Scientist: The surface this binder covers is a patch of methionines and other nonpolar side chains, bordered by lysines and the edge of a strand. It belongs to an SCP2 sterol-binding domain-containing protein from a Chloroflexota bacterium.

The target sequence, possibly a single domain, is: MAPHRSQAHHKNKENPMPEAKEVFSEIENRIKSKPEKAAGLNATYQFDLTGESWTLKIADGAATVSPGAAQSPNTTLIASTDDWMNIATGKLNPVQAFMQQKLKVKGDMGLAMKLQGLLQ

The starting design, a 94-residue minibinder, is: DEEEEDEDEATRLLRALFREFKRRLKRALAAGDADGESDENEIIDLIFEVLDELFDEHRDEVVEVLKAMGINTDDEEDARNGFKALMIFALQNN

Here is the predicted structure of the unmutated complex.
């Protein structure tokens, strides 16, 4: 099927690492593609990165990502943007990151573990 | 008493708590699912329920051990999450 989109968007040598927006968009898409794994999970996650925050809301198999802080997150994950990218791309194990103080978790740590399992 | 003996007692506490964590988790898994198959989220809930119980039962001792290890204990939530991370790290490497 010929794509209806332009192919002018190609990688350049300057920055092979994805931006936070792209990573969160991929997370949203991954959760939406497997709604049965997200069924019964209702949680709002806030990610506090270097100079920016993101919100992931999961409700009954649906996921929505938005920039900015949440009103009342169940769990807040705090890391530098670089450390978050390493975690999100599988370069750094999240429990190891916690033990190395590269990841801080406020609120429900069980929900953080459930998110990790959802994204495997 | 020497400080080295105190560190040995902290290590003994953590080891004993890890053994008790595994024992309670095994018992809870056996009691909660006669079919022997639980989804991952149910197992995670059970793990954290047991860890919350153990923290509550040993709060002051756990906080002192975490401080000695340099783990953040500025408030109870940080100490509780530090204990949970330590036990999960031990479970993943055992």

How do they meet?

Colleague: All structures and binding outcomes here are computed, with no measurements behind them. The binder's helix 2 lies against target M109, G110, M113 and K114. Its helix 3 covers target V95, F98 and M99 and hydrogen-bonds to the backbone of target V105 and G107. Binder D75 and D78 form salt bridges with target K106.

Scientist: Call the best design so far the parent. The first trial changes the binder by F48R, in helix 2, where the phenylalanine rests on target M109, G110 and M113. Is it expected to bind less well?

Colleague: Yes, far weaker binding is predicted, and no reliable bound arrangement emerges. Burying a charge against this nonpolar patch is probably too costly.

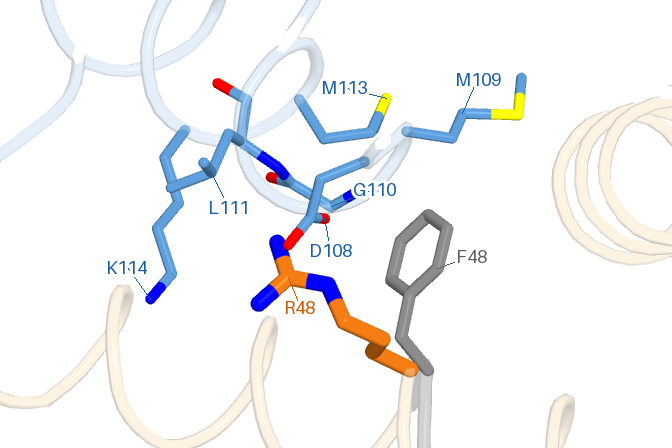
F48R laid onto the parent's pose, with the old side chain gray, the new one orange, and target residues including M109, G110 and M113 blue. In every panel, a dashed line is a polar contact in that particular model; the description keeps to bonds found in a majority of the models.

Scientist: E77M/N81S/F89I alters helix 3. E77 contacts target K106 and G107, N81 bonds to the target backbone at V105 and G107, and F89 covers target V95 and M99. Is this predicted to be a stronger binder than the parent, or a weaker one?

Colleague: A much weaker one, by prediction, with no dependable pose. Lost hydrogen bonds and a lost aromatic ring could both contribute.

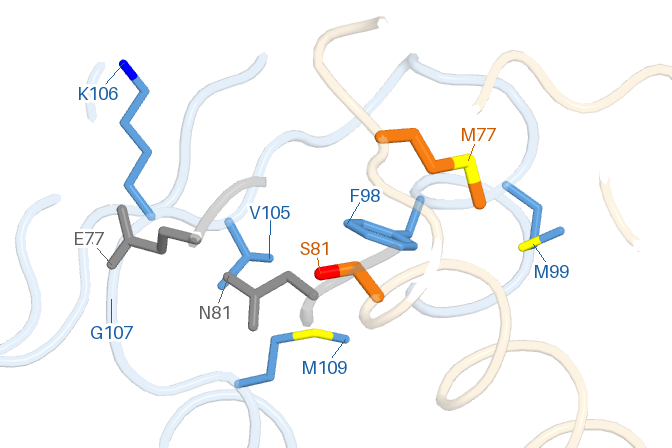
N81S and E77M near target V105, K106, G107 and M109.

Scientist: D78E lengthens a helix 3 acid that pairs with target K106. Would that compromise the modelled hold?

Colleague: Yes, the predicted hold weakens. The glutamate pairs with target K104 instead, while binder F89 gains contact with target Q96. With the charge unchanged, the shorter aspartate seems to position it better.

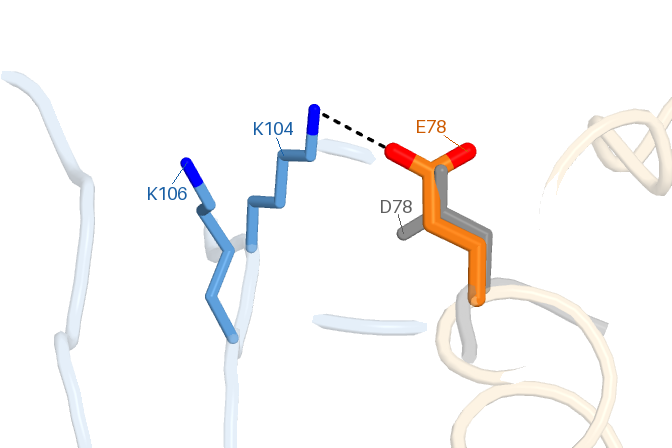
D78E with target K104 and K106.

Scientist: N41F replaces a helix 2 asparagine lying against target K114. Is it expected to give the target a stronger partner?

Colleague: Yes, a far stronger one is predicted, and it becomes the parent. The ring keeps target K114 and reaches K37, A38, L41 and L118. It probably buries nonpolar surface that asparagine leaves open, including the hydrocarbon stems of the lysines.

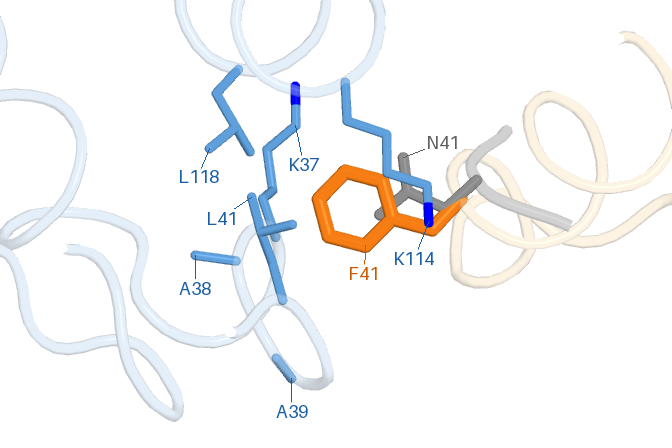
N41F among target K37, A38, L41, K114 and L118.

Scientist: I44A trims a helix 2 residue seated on target G110, M113 and K114. Should we expect it to bind less well than the new parent?

Colleague: Yes, much weaker binding is expected, and the binder's placement becomes uncertain. Glycine has no side chain, so isoleucine probably fills a hollow over target G110 that alanine leaves empty.

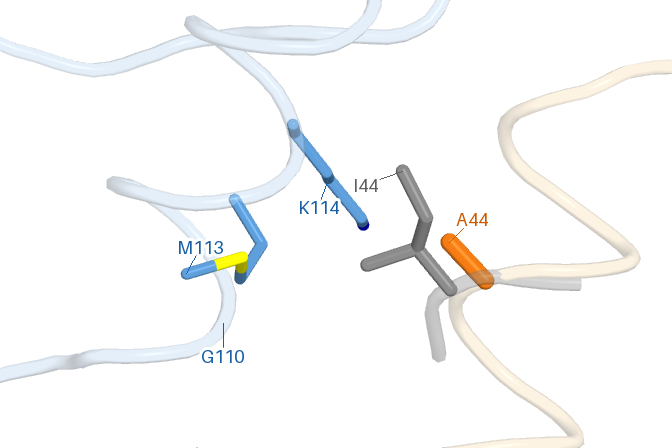
I44A facing target G110, M113 and K114.

Scientist: In E40A/D45E/F89L, helix 2's E40 grazes target G117 and D45 pairs with target K114, while helix 3's F89 covers target V95, Q96 and M99. Is the predicted binding stronger or weaker?

Colleague: Far weaker, as modelled. A40 has no stable contact, E45 keeps the salt bridge, and L89 retains only target V95. Binder N81 also loses its bond to target V105. Reduced coverage at 89 is a plausible cause, though it isn't isolated.

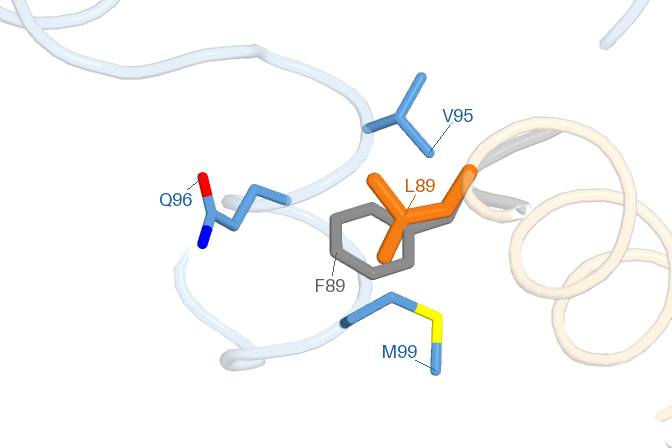
F89L beside target V95, Q96 and M99.

Scientist: Next is F48L/E77W/Q92W. F48 sits on target M109, G110 and M113; in helix 3, E77 hydrogen-bonds to target G107 and Q92 to target N93. Is the hold expected to suffer?

Colleague: Yes, it is predicted to suffer greatly. L48 keeps only target G110, W77 touches G107 without the hydrogen bond, and W92 just brushes target M113 and Q116. The added bulk apparently fails to replace the lost interactions.

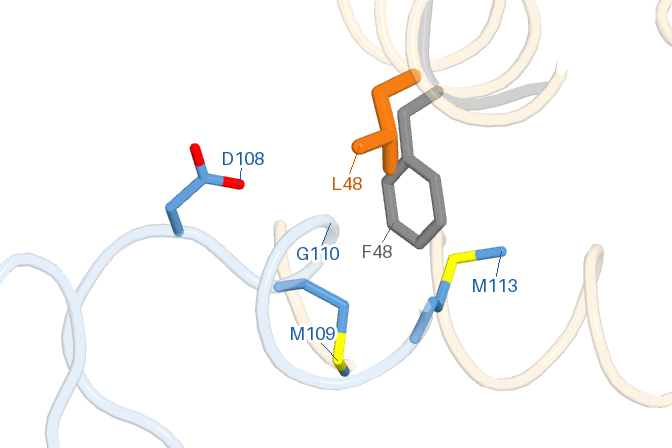
F48L with target M109, G110 and M113.

Scientist: L86P puts proline into helix 3, where the leucine only skims target M99. Is that predicted to make a stronger partner?

Colleague: No, a roughly equivalent one is predicted, so the parent stays. Proline also skims M99; binder E77 gains packing against target G107, and N81 loses its bond to target V105. Proline usually strains a helix, and the contacts don't explain this tolerance.

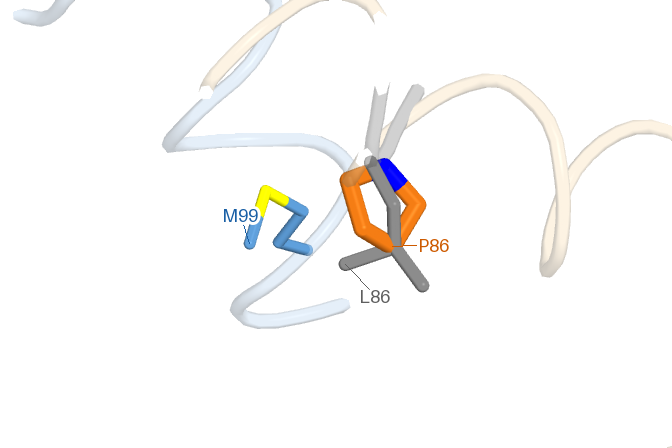
L86P near target M99.

Scientist: D45Y replaces the helix 2 aspartate paired with target K114. Would poorer binding be expected?

Colleague: Yes, far poorer binding is predicted, without a trustworthy pose. Tyrosine cannot supply the salt bridge, and its ring may also crowd the lysine.

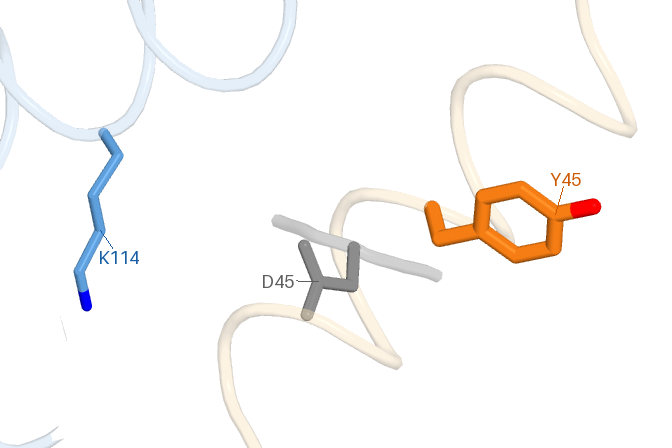
D45Y beside target K114.

Scientist: I44W/F48Y/G82V enlarges three residues. I44 and F48 together cover target M109, G110, M113 and K114, and G82 in helix 3 lightly meets target F98. Which better describes its computed binding, stronger or weaker?

Colleague: Much weaker, in the prediction, with no convincing complex. Overfilling a close-fitting interface is a reasonable guess, but no single change can be blamed.

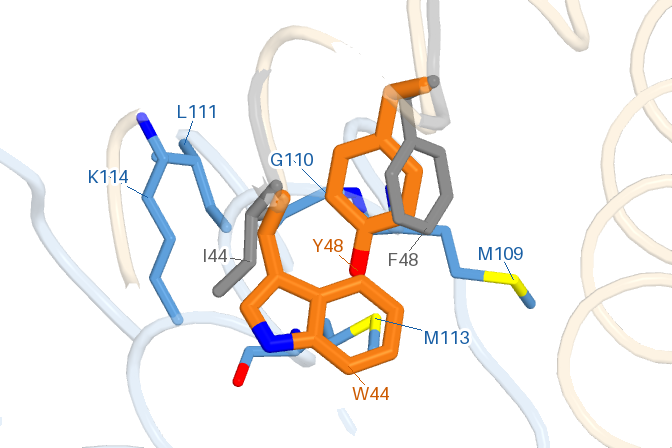
F48Y and I44W laid onto the parent's pose, near target M109, G110, M113 and K114.

Scientist: Q92E puts an acid near the end of helix 3, where glutamine hydrogen-bonds to target N93. Would that loosen the modelled hold?

Colleague: Unlikely; the hold is predicted to tighten, and Q92E joins N41F in the parent. The glutamate lies against target V95 instead. Its charge may suit this lysine-rich face, but it forms no salt bridge, so the contacts don't fully explain the gain.

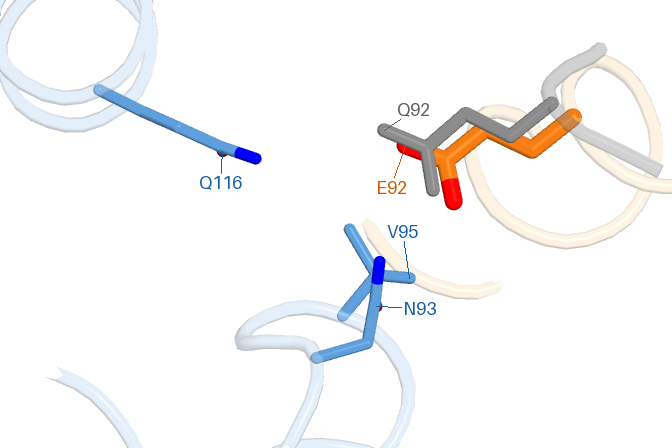
Q92E with target N93, V95 and Q116.

Scientist: D78H/F89L/E92R lies within helix 3. D78 pairs with target K106, F89 covers target V95, Q96 and M99, and E92 also meets V95. Is the target predicted to get a stronger partner?

Colleague: No, the computed partner is far weaker. H78 leans on target F98, while L89 and R92 scarcely reach target V95 and N93, respectively. Binder E77 loses a salt bridge to target K106, and N81 its bond to target G107. Poorer charge pairing and thinner packing may both matter.

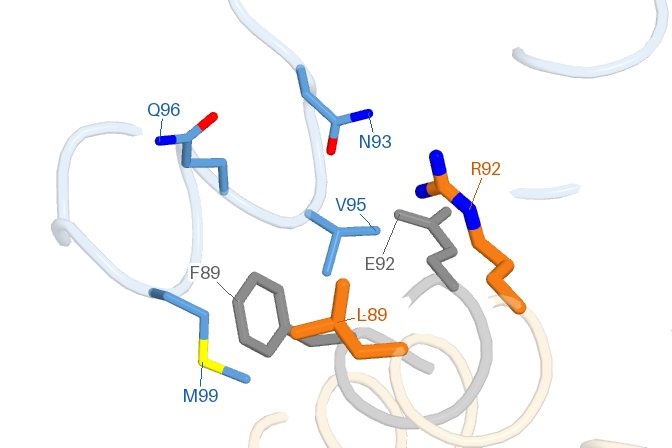
F89L and E92R near target N93, V95, Q96 and M99.

Scientist: A79I enlarges a helix 3 residue with no lasting target contact. Is weaker binding predicted?

Colleague: No, comparable binding is expected, and the change isn't kept. Binder L86 gains contact with target M99, but the isoleucine itself stays out of the interface, which probably explains the indifference.

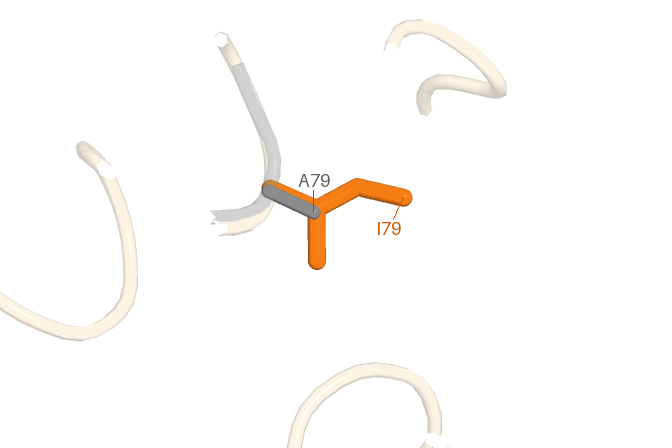
A79I, with no target residue close enough to draw.

Scientist: F41I changes the helix 2 ring that touches target A38, L41, K114 and L118. Is a stronger binder expected, or a weaker one?

Colleague: A far weaker one is predicted. Isoleucine keeps only target A38 and K114. Binder E77 loses its salt bridge to target K106, though N81 gains contact with target F98. Being nonpolar seems insufficient at 41; the ring's reach and shape probably matter.

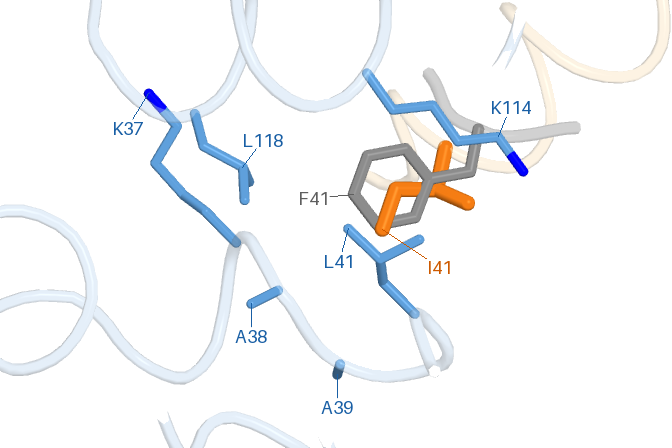
F41I among target A38, L41, K114 and L118.

Scientist: In F48M/I71L/A85V, F48 rests on target M109, G110 and M113, loop residue I71 grazes target M99, and helix 3's A85 meets target F98 and M109. Would this compromise the predicted hold?

Colleague: Unlikely; the modelled hold tightens, and all three changes enter the parent. M48 keeps target M109 and G110, L71 settles against M99, and V85 keeps alanine's partners. Binder E40 gains a salt bridge with target K37, F41 trades target A38 and L118 for G40, and F89 loses target Q96. The nonpolar surfaces may fit better together, but the credit can't be divided.

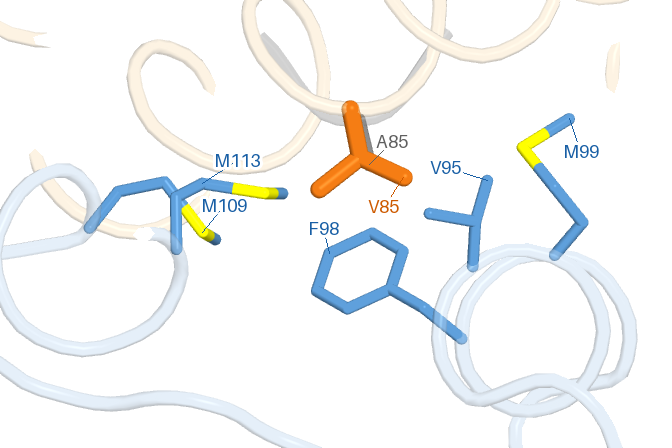
A85V with target V95, F98, M99, M109 and M113.

Scientist: D6E lengthens an acid in helix 1 that has no regular contact with the target. Is the expected result a stronger partner?

Colleague: No, it is predicted to be about equivalent, and the parent stands. Glutamate makes no stable contact either, so there is presumably little to gain or lose.

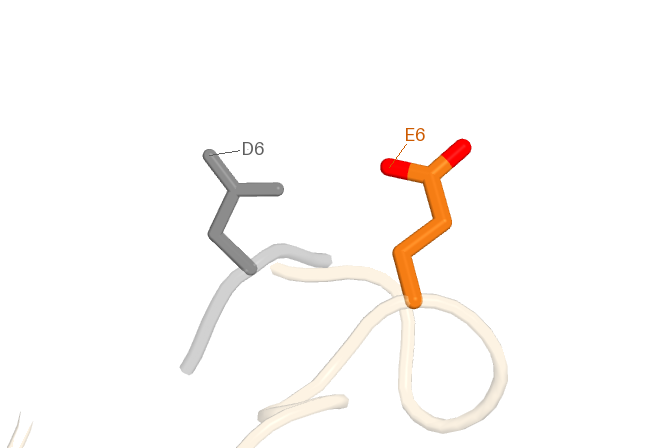
D6E, with the old binder laid onto the new pose and no target residue near enough to draw.

Scientist: Take E40K/I44N/L71F. E40 pairs with target K37, I44 sits on target G110, M113 and K114, and L71 touches target M99. Is this variant expected to bind less well than the parent?

Colleague: Yes, far weaker binding is predicted, with no well-defined pose. K40 could repel target K37, N44 puts a polar group at a nonpolar contact, and F71 may be too large. Their effects aren't separated.

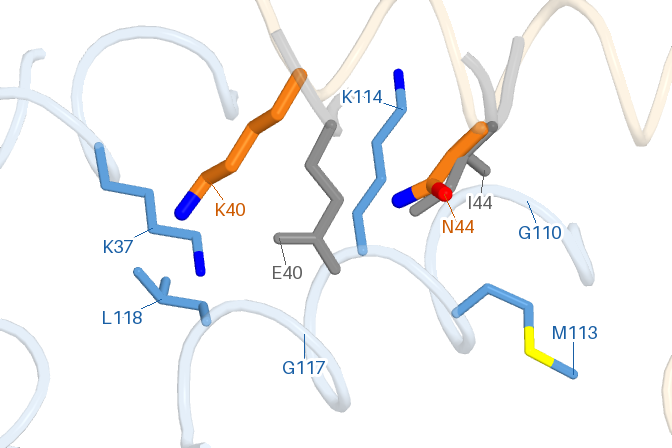
I44N and E40K laid onto the parent's pose, near target K37, G110, M113 and K114.

Scientist: K84L replaces a helix 3 lysine lying along target M109. Is it predicted to bind more strongly or more weakly?

Colleague: More weakly, as computed. Leucine touches target M109 and M113. Binder N81 gains target F98 but loses its bond to target G107, and V85 loses target M109. The local gain may come at the expense of its neighbours' positioning.

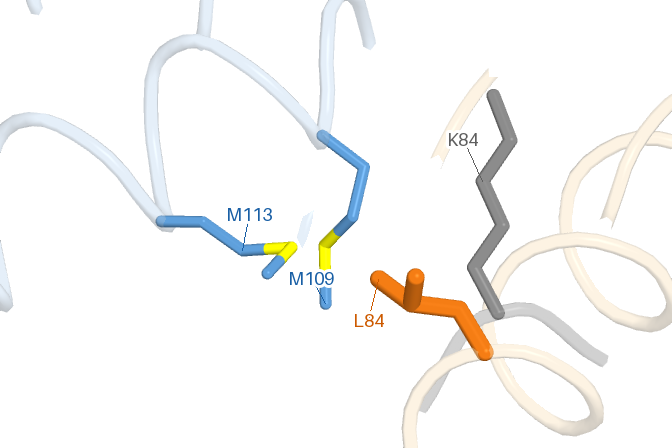
K84L beside target M109 and M113.

Scientist: Which design is best overall?

Colleague: The one carrying N41F/F48M/I71L/A85V/Q92E. It is predicted to bind far better than the starting design, with a confidently modelled interface.

Its sequence is: DEEEEDEDEATRLLRALFREFKRRLKRALAAGDADGESDEFEIIDLIMEVLDELFDEHRDEVVEVLKAMGLNTDDEEDARNGFKVLMIFALENN

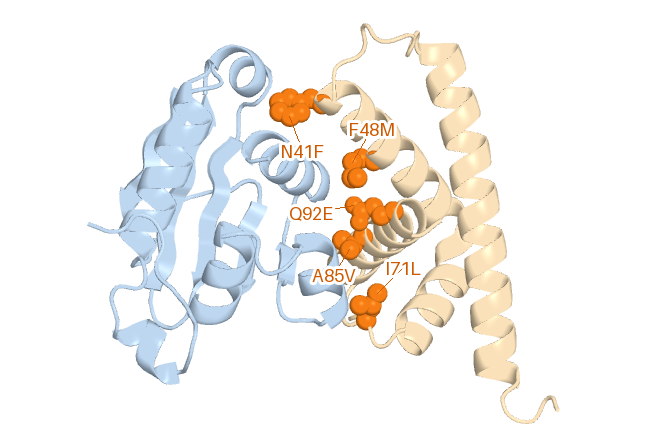
The final complex, with the target pale blue, the binder pale orange, and side chains that differ from the start as orange spheres.

Scientist: What does this target want from a binder?

Colleague: The predictions favor a closely fitted nonpolar centre with acids around it. On helix 2, they favor phenylalanine at 41, reaching between target K37, L41 and K114, and isoleucine at 44, over target G110 and M113. Position 48 suits a sizeable nonpolar residue, phenylalanine or methionine. Binder E40 and D45 pair with target K37 and K114.

In the loop and helix 3, binder D75, E77 and D78 surround target K106, while E77 and N81 bond to the target backbone. Binder L71, V85, I88 and F89, along with K84, cover target V95, F98, M99, M109 and M113. M48, L71 and V85 are supported only as a set. Glutamate is favored at 92, although it isn't among the final design's main contacts.

The predictions argue against arginine at 48, smaller side chains at 41 or 44, tyrosine at 45, a longer acid at 78 and leucine at 84. Every variant lacking the ring at 89 also fares poorly, though always alongside other changes. Added hydrophobic bulk appears to help when it fits the surface and leaves the neighbouring salt bridges and backbone hydrogen bonds largely intact.